Side-chain choices for a minibinder against an anti-anti-sigma factor

A surface made of a short helix and its flanking loops poses a mixed chemical problem. Nonpolar side chains lie among charged groups and exposed backbone, and a binder has to cover the former without stranding the latter away from water or a partner. Here that surface belongs to an anti-anti-sigma regulatory factor (an antagonist of an anti-sigma factor) from Pseudonocardiaceae, and the binder is a 71-residue miniprotein.

Target sequence: MSTTTSIVGLGDVLLVTIQGELSDDDALRLQEELTTRVADTGARGVLIDISGLEIVDSFLARTLHDIAGASALLAARTVVVGMRPEVAITLVELGLTLPGLETALTVSCGLSLLNGTGSR

Starting binder sequence: SYAGLTPEEKKAKQTAEWIIIVIIWVLEGKGKISKKEFIRHLKRSMKRLGPEILQFFTPEQLQLLKEILAQ

A model of the two together, with the target as the first chain:
């Protein structure tokens, strides 16, 4: 099954959608494309929608961390949205986290986080 | 916000947010995991995480957590 990724603008925020599995090459390509778009548009935030993913392994977690780190250098915050309960349970049970990332239930909630100071 | 939190507190806050995401998703009937299986996983995770994670839930979220764990 091939990976489908897309990057679309929502005002001054970029929405990234990830469906399927990311290969090493796909992850590098996504990171490069996203970083270029943040730099070119001056986006203040990146929303990463992972509702199409049934599994988040250590590789995907590292990829999301690297994206957030690169975006932060360009003054953009990163919020992961749409995490499925199967994924969240796995991360909680393994004691894993996504450092440098915020999470929200939906795109709408993620946009609210990016509009404010992030207090909740 | 995460401002003023230690690295360990930031991790706990993120985990608490994920627990709430899972609770809401299960209550809405989304996802592949059954309610019974979810409750089992949640109880195991809460035991491992300890009571300190409770500080990161709002009163409303604590009520949701209490209700689902009572099942």
């Amino acid at each position: 099954m091939s990976t489908t990724t897309s990057i679309v603008g929502l005002g001054d925020v970029l929405l990234v959608t990830i469906q399927g599995e990311l290969s090493d090459d796909d992850a590098l390509r996504l990171q490069e494309e996203l970083t270029t778009r943040v730099a070119d548009t001056g986006a203040r935030g990146v929303l990463i929608d992972i509702s199409g993913l049934e599994i988040v392994d250590s590789f995907l977690a590292r990829t999301l961390h690297d994206i957030a780190g690169a975006s932060a250098l360009l003054a953009a915050r990163t919020v992961v949205v749409g995490m499925r309960p199967e994924v969240a349970i796995t991360l909680v049970e393994l004691g894993l986290t996504l450092p440098g990332l915020e999470t929200a239930l939906t795109v709408s909630c993620g946009l609210s986080l990016l509009n404010g100071t992030g207090s909740r | 916000s995460y401002a003023g939190l230690t690295p360990e507190e930031k991790k706990a806050k993120q985990t608490a947010e994920w627990i709430i995401i899972v609770i809401i998703w299960v209550l809405e009937g989304k996802g592949k995991i059954s309610k019974k299986e979810f409750i089992r996983h949640l109880k195991r995770s809460m035991k491992r995480l300890g009571p300190e994670i409770l500080q990161f839930f709002t009163p409303e979220q604590l009520q949701l957590l209490k209700e689902i764990l009572a099942q």

All structures and binding effects described here are predicted by computation; none is measured in a laboratory. Each design is compared with the baseline, meaning the best design so far, which at first is the starting binder.

With tyrosine in place of Lys11, in the binder's first helix, the design ranks worse. A flexible cation gives way to a bulky aromatic ring, but neither version has a reliable placement on the target, so contacts cannot explain the result.

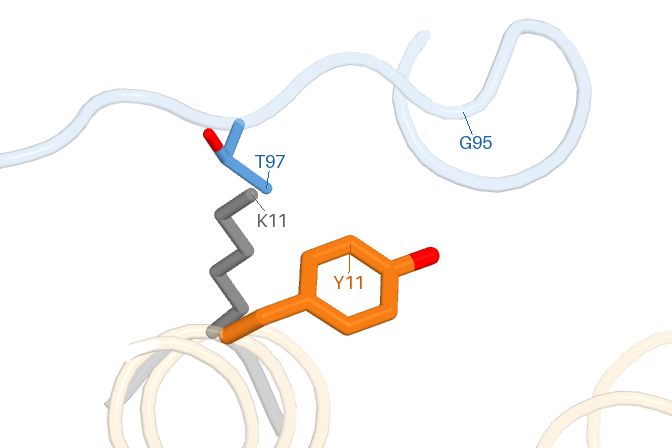
Tyrosine (orange) in place of binder Lys11 (gray), with target Gly95 and Thr97 in blue. The close-ups each come from a single predicted structure, whose polar contacts are dashed; only those that persist from model to model count as bonds in the text.

Leucine in place of Arg48, in the binder's second helix, is expected to reduce affinity. It removes a charge and a hydrogen-bond donor group, though with the binding geometry uncertain, no lost partner can be named.

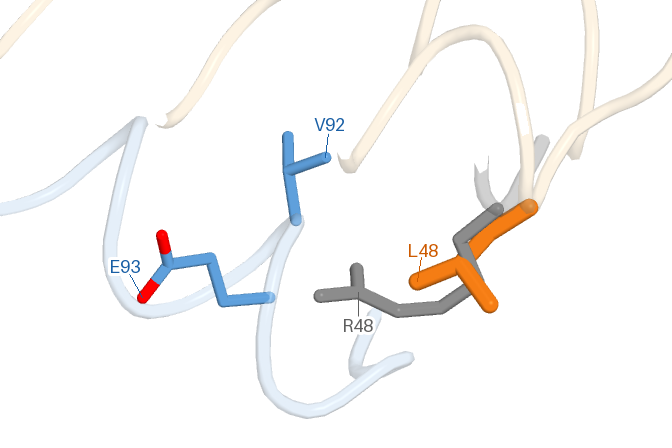
Leucine in place of binder Arg48, with target Val92 and Glu93.

Glutamate in place of Ser1, at the binder's amino terminus, leaves the ranking about the same. The complex remains poorly defined with the added negative charge, and serine stays.

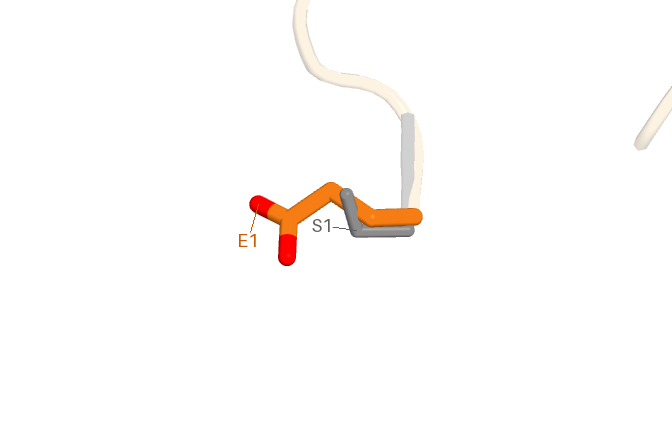
Glutamate in place of binder Ser1, with the old binder overlaid on the new pose and no target residue near enough to draw.

When the binder's first helix carries asparagine in place of Trp18, predicted affinity falls. Losing a large nonpolar surface may be the cost, but neither model is certain enough to show what the ring touches.

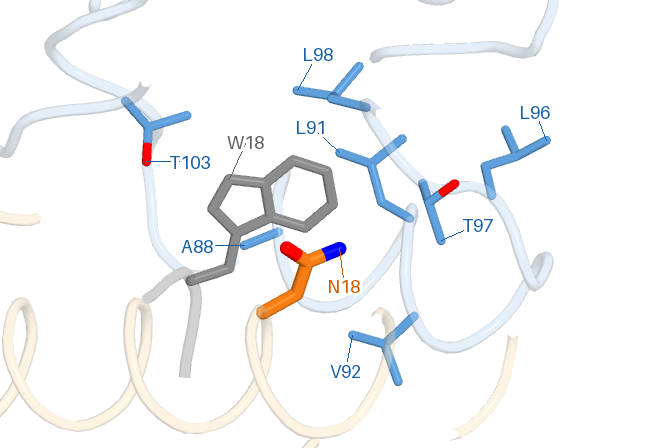
Asparagine in place of binder Trp18, with target residues including Leu91, Leu96, Leu98 and Thr103.

Tyrosine in place of the binder's Arg48 is computed to be unfavorable. Since neither leucine nor tyrosine stands in for arginine, its charge or flexible reach may matter, an inference that has no dependable structure behind it.

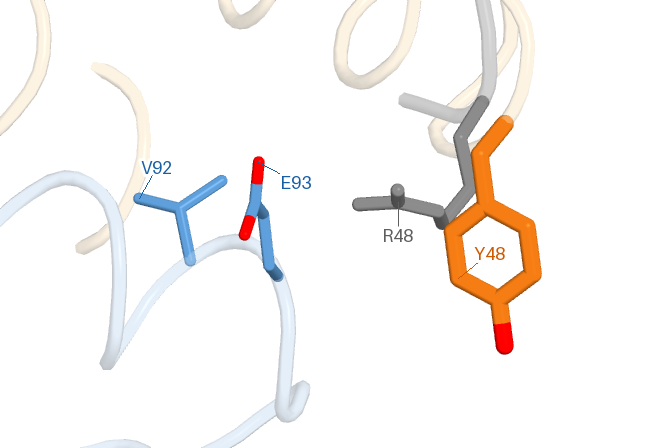
Tyrosine in place of binder Arg48, with target Val92 and Glu93.

Alanine in place of the binder's Lys11 leaves predicted affinity essentially unchanged. The docking is still unresolved, but in this background the lysine side chain seems dispensable, so tyrosine's penalty may come from the ring it adds. The replacement is not kept.

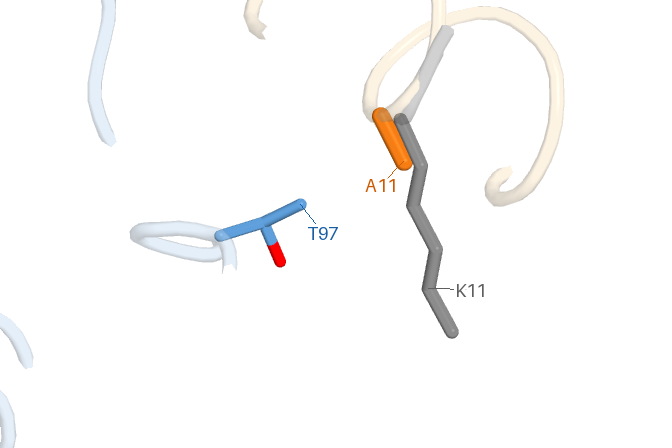
Alanine in place of binder Lys11, with target Thr97.

A design with alanine in place of Ile21, in the binder's first helix, ranks worse. Trimming isoleucine could cost packing within the binder or against the target, and the uncertain models cannot say which. The starting binder remains the baseline.

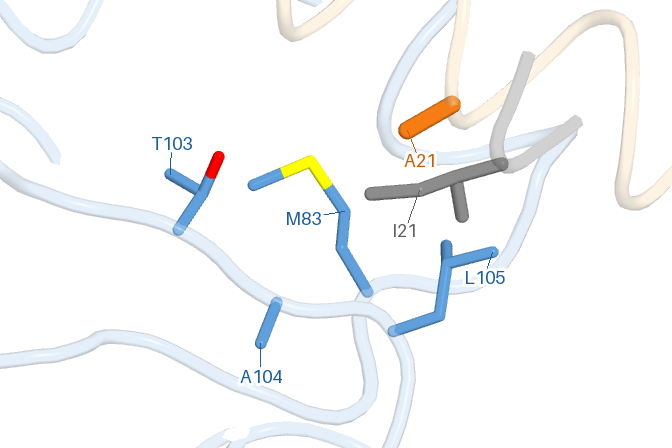
Alanine in place of binder Ile21, with target Met83, Thr103, Ala104 and Leu105.

With glycine in place of Val22, also in the binder's first helix, predicted affinity rises sharply. The valine version has no trustworthy placement, whereas this one settles onto the target, with Gly22 just grazing the target's Pro85 and Ala88. Glycine usually destabilizes a helix and offers almost nothing to pack against, so the likely benefit is room: without a side chain here, the binder can draw close to the target's helix and let neighboring residues engage. This design becomes the baseline.

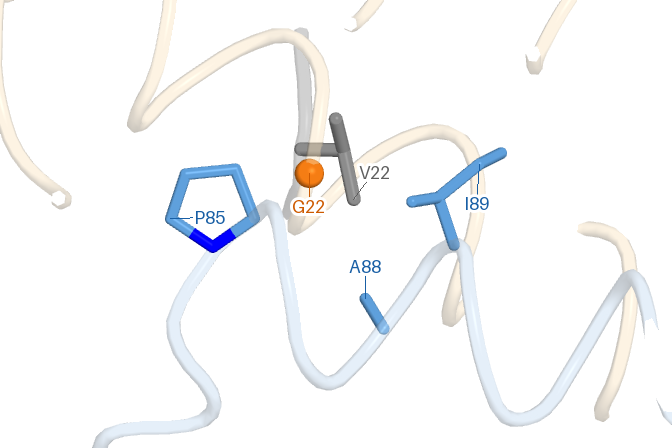
Glycine in place of binder Val22, with target Pro85, Ala88 and Ile89.

Arginine in place of the binder's Lys11 is computed to be about neutral. Both residues rest against the target's Thr97, and the guanidinium group finds no additional partner. One long cation appears to serve as well as the other, and lysine stays.

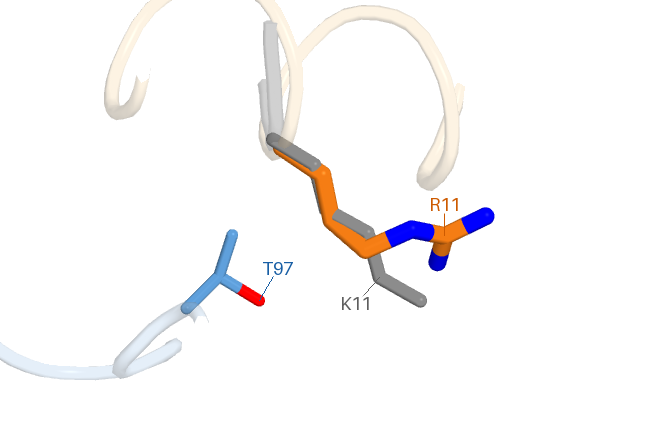
Arginine in place of binder Lys11, with target Thr97.

Tryptophan in place of the binder's Gly22 is expected to reduce affinity greatly. The indole makes fuller contact than glycine with the target's Pro85 and Ala88, and reaches Ile89 too. Elsewhere, however, the binder's Ile33 and Phe38 come off the target's Pro85, and the binder's Trp25 leaves the target's Arg84. The ring probably acts as a wedge, making its own contacts while holding its neighbors away. That fits valine's poor showing as well, and glycine is retained.

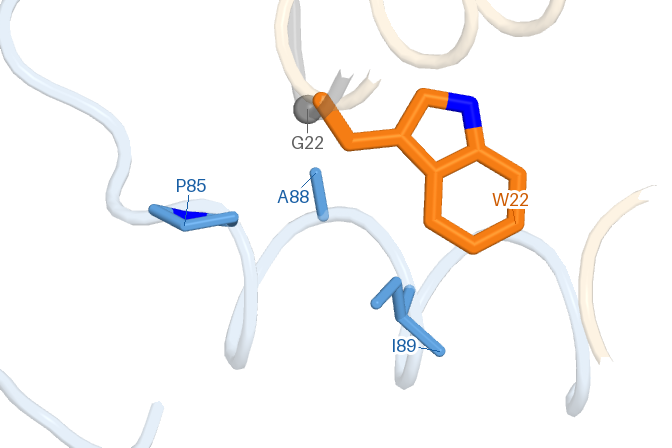
Tryptophan in place of binder Gly22, with target Pro85, Ala88 and Ile89.

Tyrosine in place of Gly31, in the loop between the binder's helices, ranks about level with the baseline. Glycine only brushes the target's Pro85 and Glu86, while tyrosine lies against Arg84 and Pro85. The binder's Trp25 gains a hydrogen bond to the target's Met83 backbone and contact with Thr106, but gives up Gly82 and Arg84, and the binder's Lys32 stops packing against the target's Glu54. Gains and losses seem to cancel, so Gly31 stays.

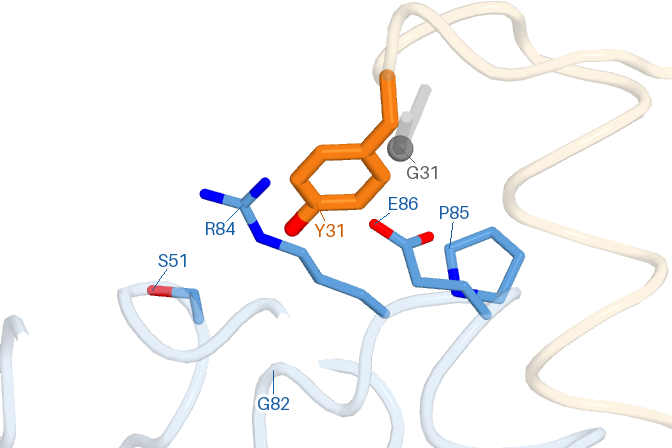
Tyrosine in place of binder Gly31, with target residues including Arg84, Pro85 and Glu86.

Predicted affinity hardly moves with serine in place of Lys32, in the same binder loop. Lysine leans on the target's Glu54 and forms a salt bridge with it, but also sits near the positive Arg84. Serine sheds both the attraction and the repulsion, keeps the backbone hydrogen bond to the target's Glu86, and adds one through its hydroxyl. It looks like an even trade, and the baseline keeps lysine.

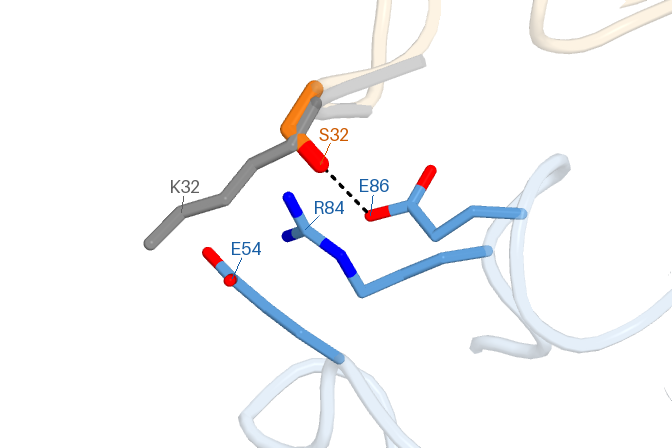
Serine in place of binder Lys32, with target Glu54, Arg84 and Glu86.

Asparagine in place of Trp25, late in the binder's first helix, is expected to enhance affinity. Tryptophan spreads across the target's Gly82, Arg84, Pro85 and Leu105. Asparagine retains only Pro85 among these and makes a hydrogen bond to the backbone of the target's Met83. A loop often leaves backbone groups available for pairing, so a compact amide may suit this stretch better than a broad ring does. Asn25 joins Gly22 in the baseline.

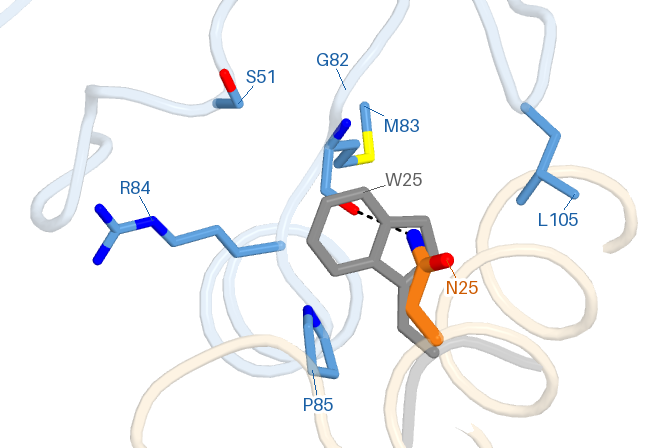
Asparagine in place of binder Trp25, with target residues including Gly82, Met83, Arg84, Pro85 and Leu105.

On this new baseline, arginine in place of the binder's Lys11 ranks about the same. Each side chain again touches the target's Thr97, so the change farther along the helix reveals no preference between them. Lysine is kept.

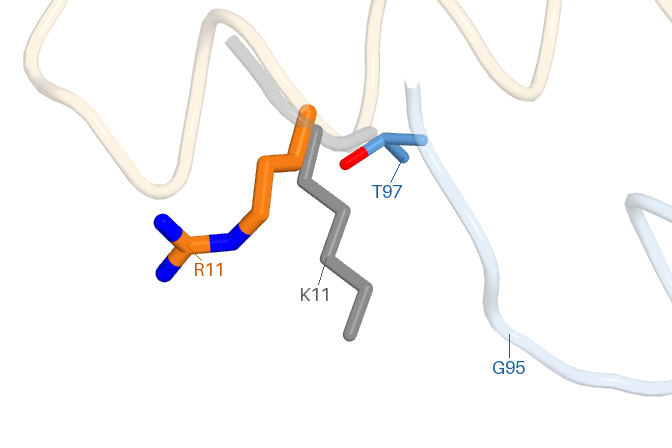
Arginine in place of binder Lys11, with target Gly95 and Thr97.

Phenylalanine in place of the binder's Trp18 is computed to be favorable. Tryptophan sits among the target's Met83, Leu91, Leu96, Thr97, Leu98 and Thr103, and hydrogen-bonds to Thr103. Phenylalanine loses that bond and the Leu96 contact while keeping the rest, so the contacts alone do not account for the gain. The smaller ring may fit this largely nonpolar pocket more comfortably. Asparagine's earlier, structurally uncertain result suggests that smaller helps only if the side chain stays hydrophobic. Phe18 is carried forward.

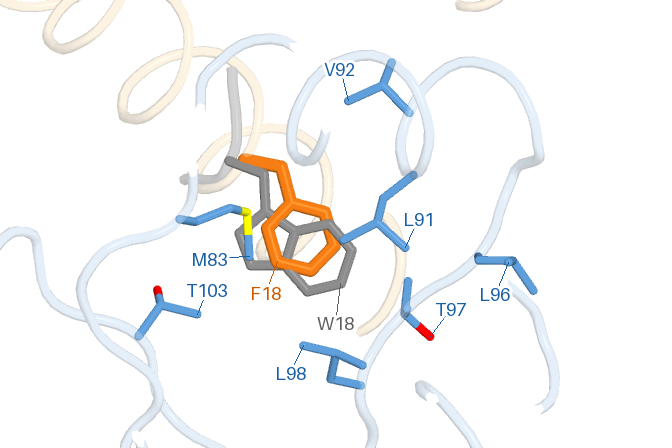
Phenylalanine in place of binder Trp18, with target residues including Met83, Leu91, Leu96, Thr97, Leu98 and Thr103.

Arginine in place of Glu17, in the binder's first helix, has little effect on predicted affinity. Both hydrogen-bond to the target's Thr103. Arginine also reaches the backbone of the target's Thr103 and Arg120, and the binder's Ile21 gains packing against the target's Met83 and Thr103. The cost of ordering and desolvating a long, charged side chain may offset these additions. Glutamate remains.

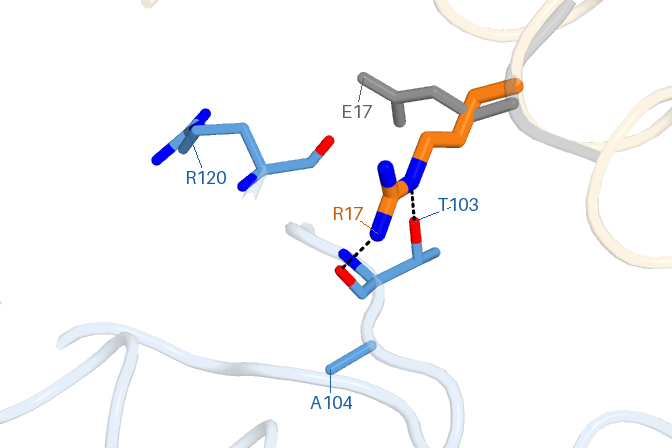
Arginine in place of binder Glu17, with target Thr103, Ala104 and Arg120.

With histidine in place of the binder's Lys32, the design ranks alongside the baseline. The salt bridge to the target's Glu54 becomes a hydrogen bond, while packing on that residue and the backbone bond to the target's Glu86 persist. As with serine, the salt bridge appears replaceable by other polar contacts. The baseline is unchanged.

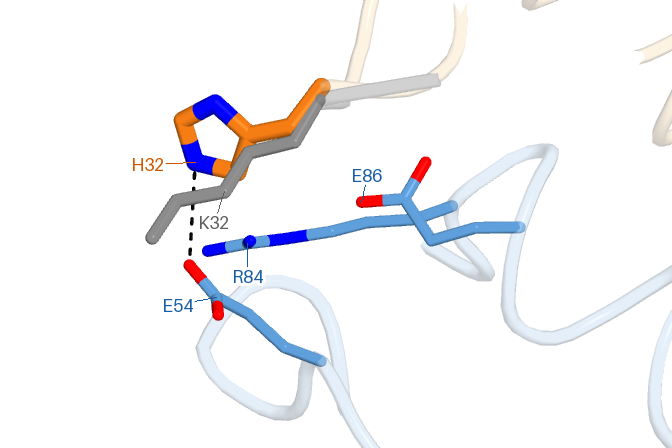
Histidine in place of binder Lys32, with target Glu54, Arg84 and Glu86.

Lysine in place of Arg44, in the binder's second helix, is computed to make little difference. Arginine forms a salt bridge with the target's Glu93, whereas lysine finds no lasting partner on the target. The pair probably contributes little, as is common when water competes for both charges. Arginine stays.

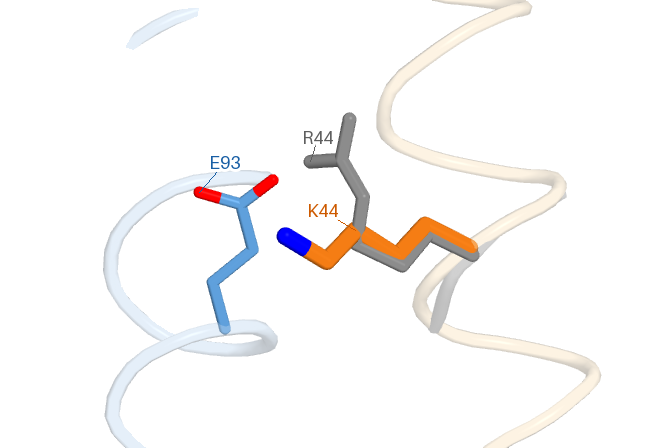
Lysine in place of binder Arg44, with target Glu93.

Phenylalanine in place of Val26, in the binder's first helix, is expected to leave affinity about where it is. Either side chain lies against the target's Pro85. With the larger ring, the binder's Ile21 picks up the target's Thr103, but the binder's Phe38 loses the target's Ile89. The extra bulk seems only to redistribute packing, and valine is retained.

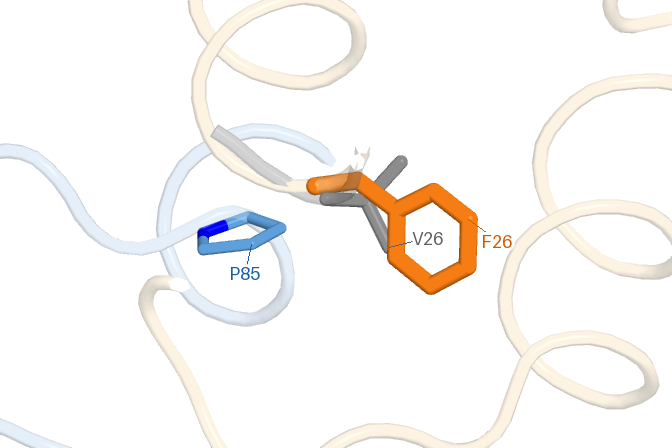
Phenylalanine in place of binder Val26, with target Pro85.

The best design overall carries phenylalanine in place of Trp18, glycine in place of Val22 and asparagine in place of Trp25. It ranks far better than the starting binder, and its interface is predicted with confidence.

Final binder sequence: SYAGLTPEEKKAKQTAEFIIIGIINVLEGKGKISKKEFIRHLKRSMKRLGPEILQFFTPEQLQLLKEILAQ

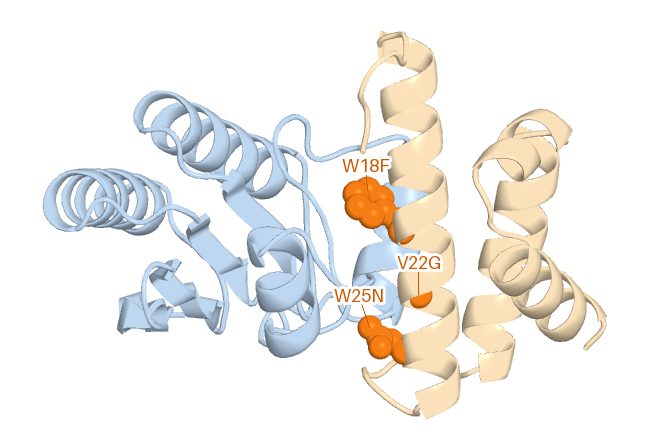
The whole final complex, with the target in pale blue, the binder in pale orange and the side chains that differ from the start as orange spheres.

Against this target, the predictions favor, above all, room for a close approach to its Pro85 and Ala88. Glycine at binder position 22 ranks far above both valine and tryptophan, although other small residues are untested. Next, they favor phenylalanine at binder position 18, in the pocket lined by the target's Met83, Leu91 and Leu98, and a compact hydrogen-bonding side chain such as asparagine at binder position 25, facing the target's Met83 backbone.

Nonpolar packing surrounds these positions in the final model. The binder's Val26, Ile33 and Phe38 enclose the target's Pro85, and the binder's Phe38, His41 and Leu42 cover the target's Ile89. The target's Val92 meets binder Thr15 and Ile19, while its Leu105 meets binder Ile21 and Ile24. Polar binder residues pair with the target's backbone: Lys11 with Gly95, Gln14 with Leu98 and Leu101, and Arg48 with Val92. Most of these binder positions are not varied, so their individual worth is unknown. The predictions favor keeping Ile21 and Arg48 and avoiding tyrosine at 11 or asparagine at 18, though that evidence comes from poorly defined complexes.

The charged binder positions 17, 32 and 44 tolerate the polar alternatives tried, and larger rings at 26 and 31 bring no predicted gain. What the predictions favor is a snug, mostly nonpolar face with well-placed hydrogen bonds to the target's backbone, and what they penalize most is bulk at position 22, opposite the target's helix.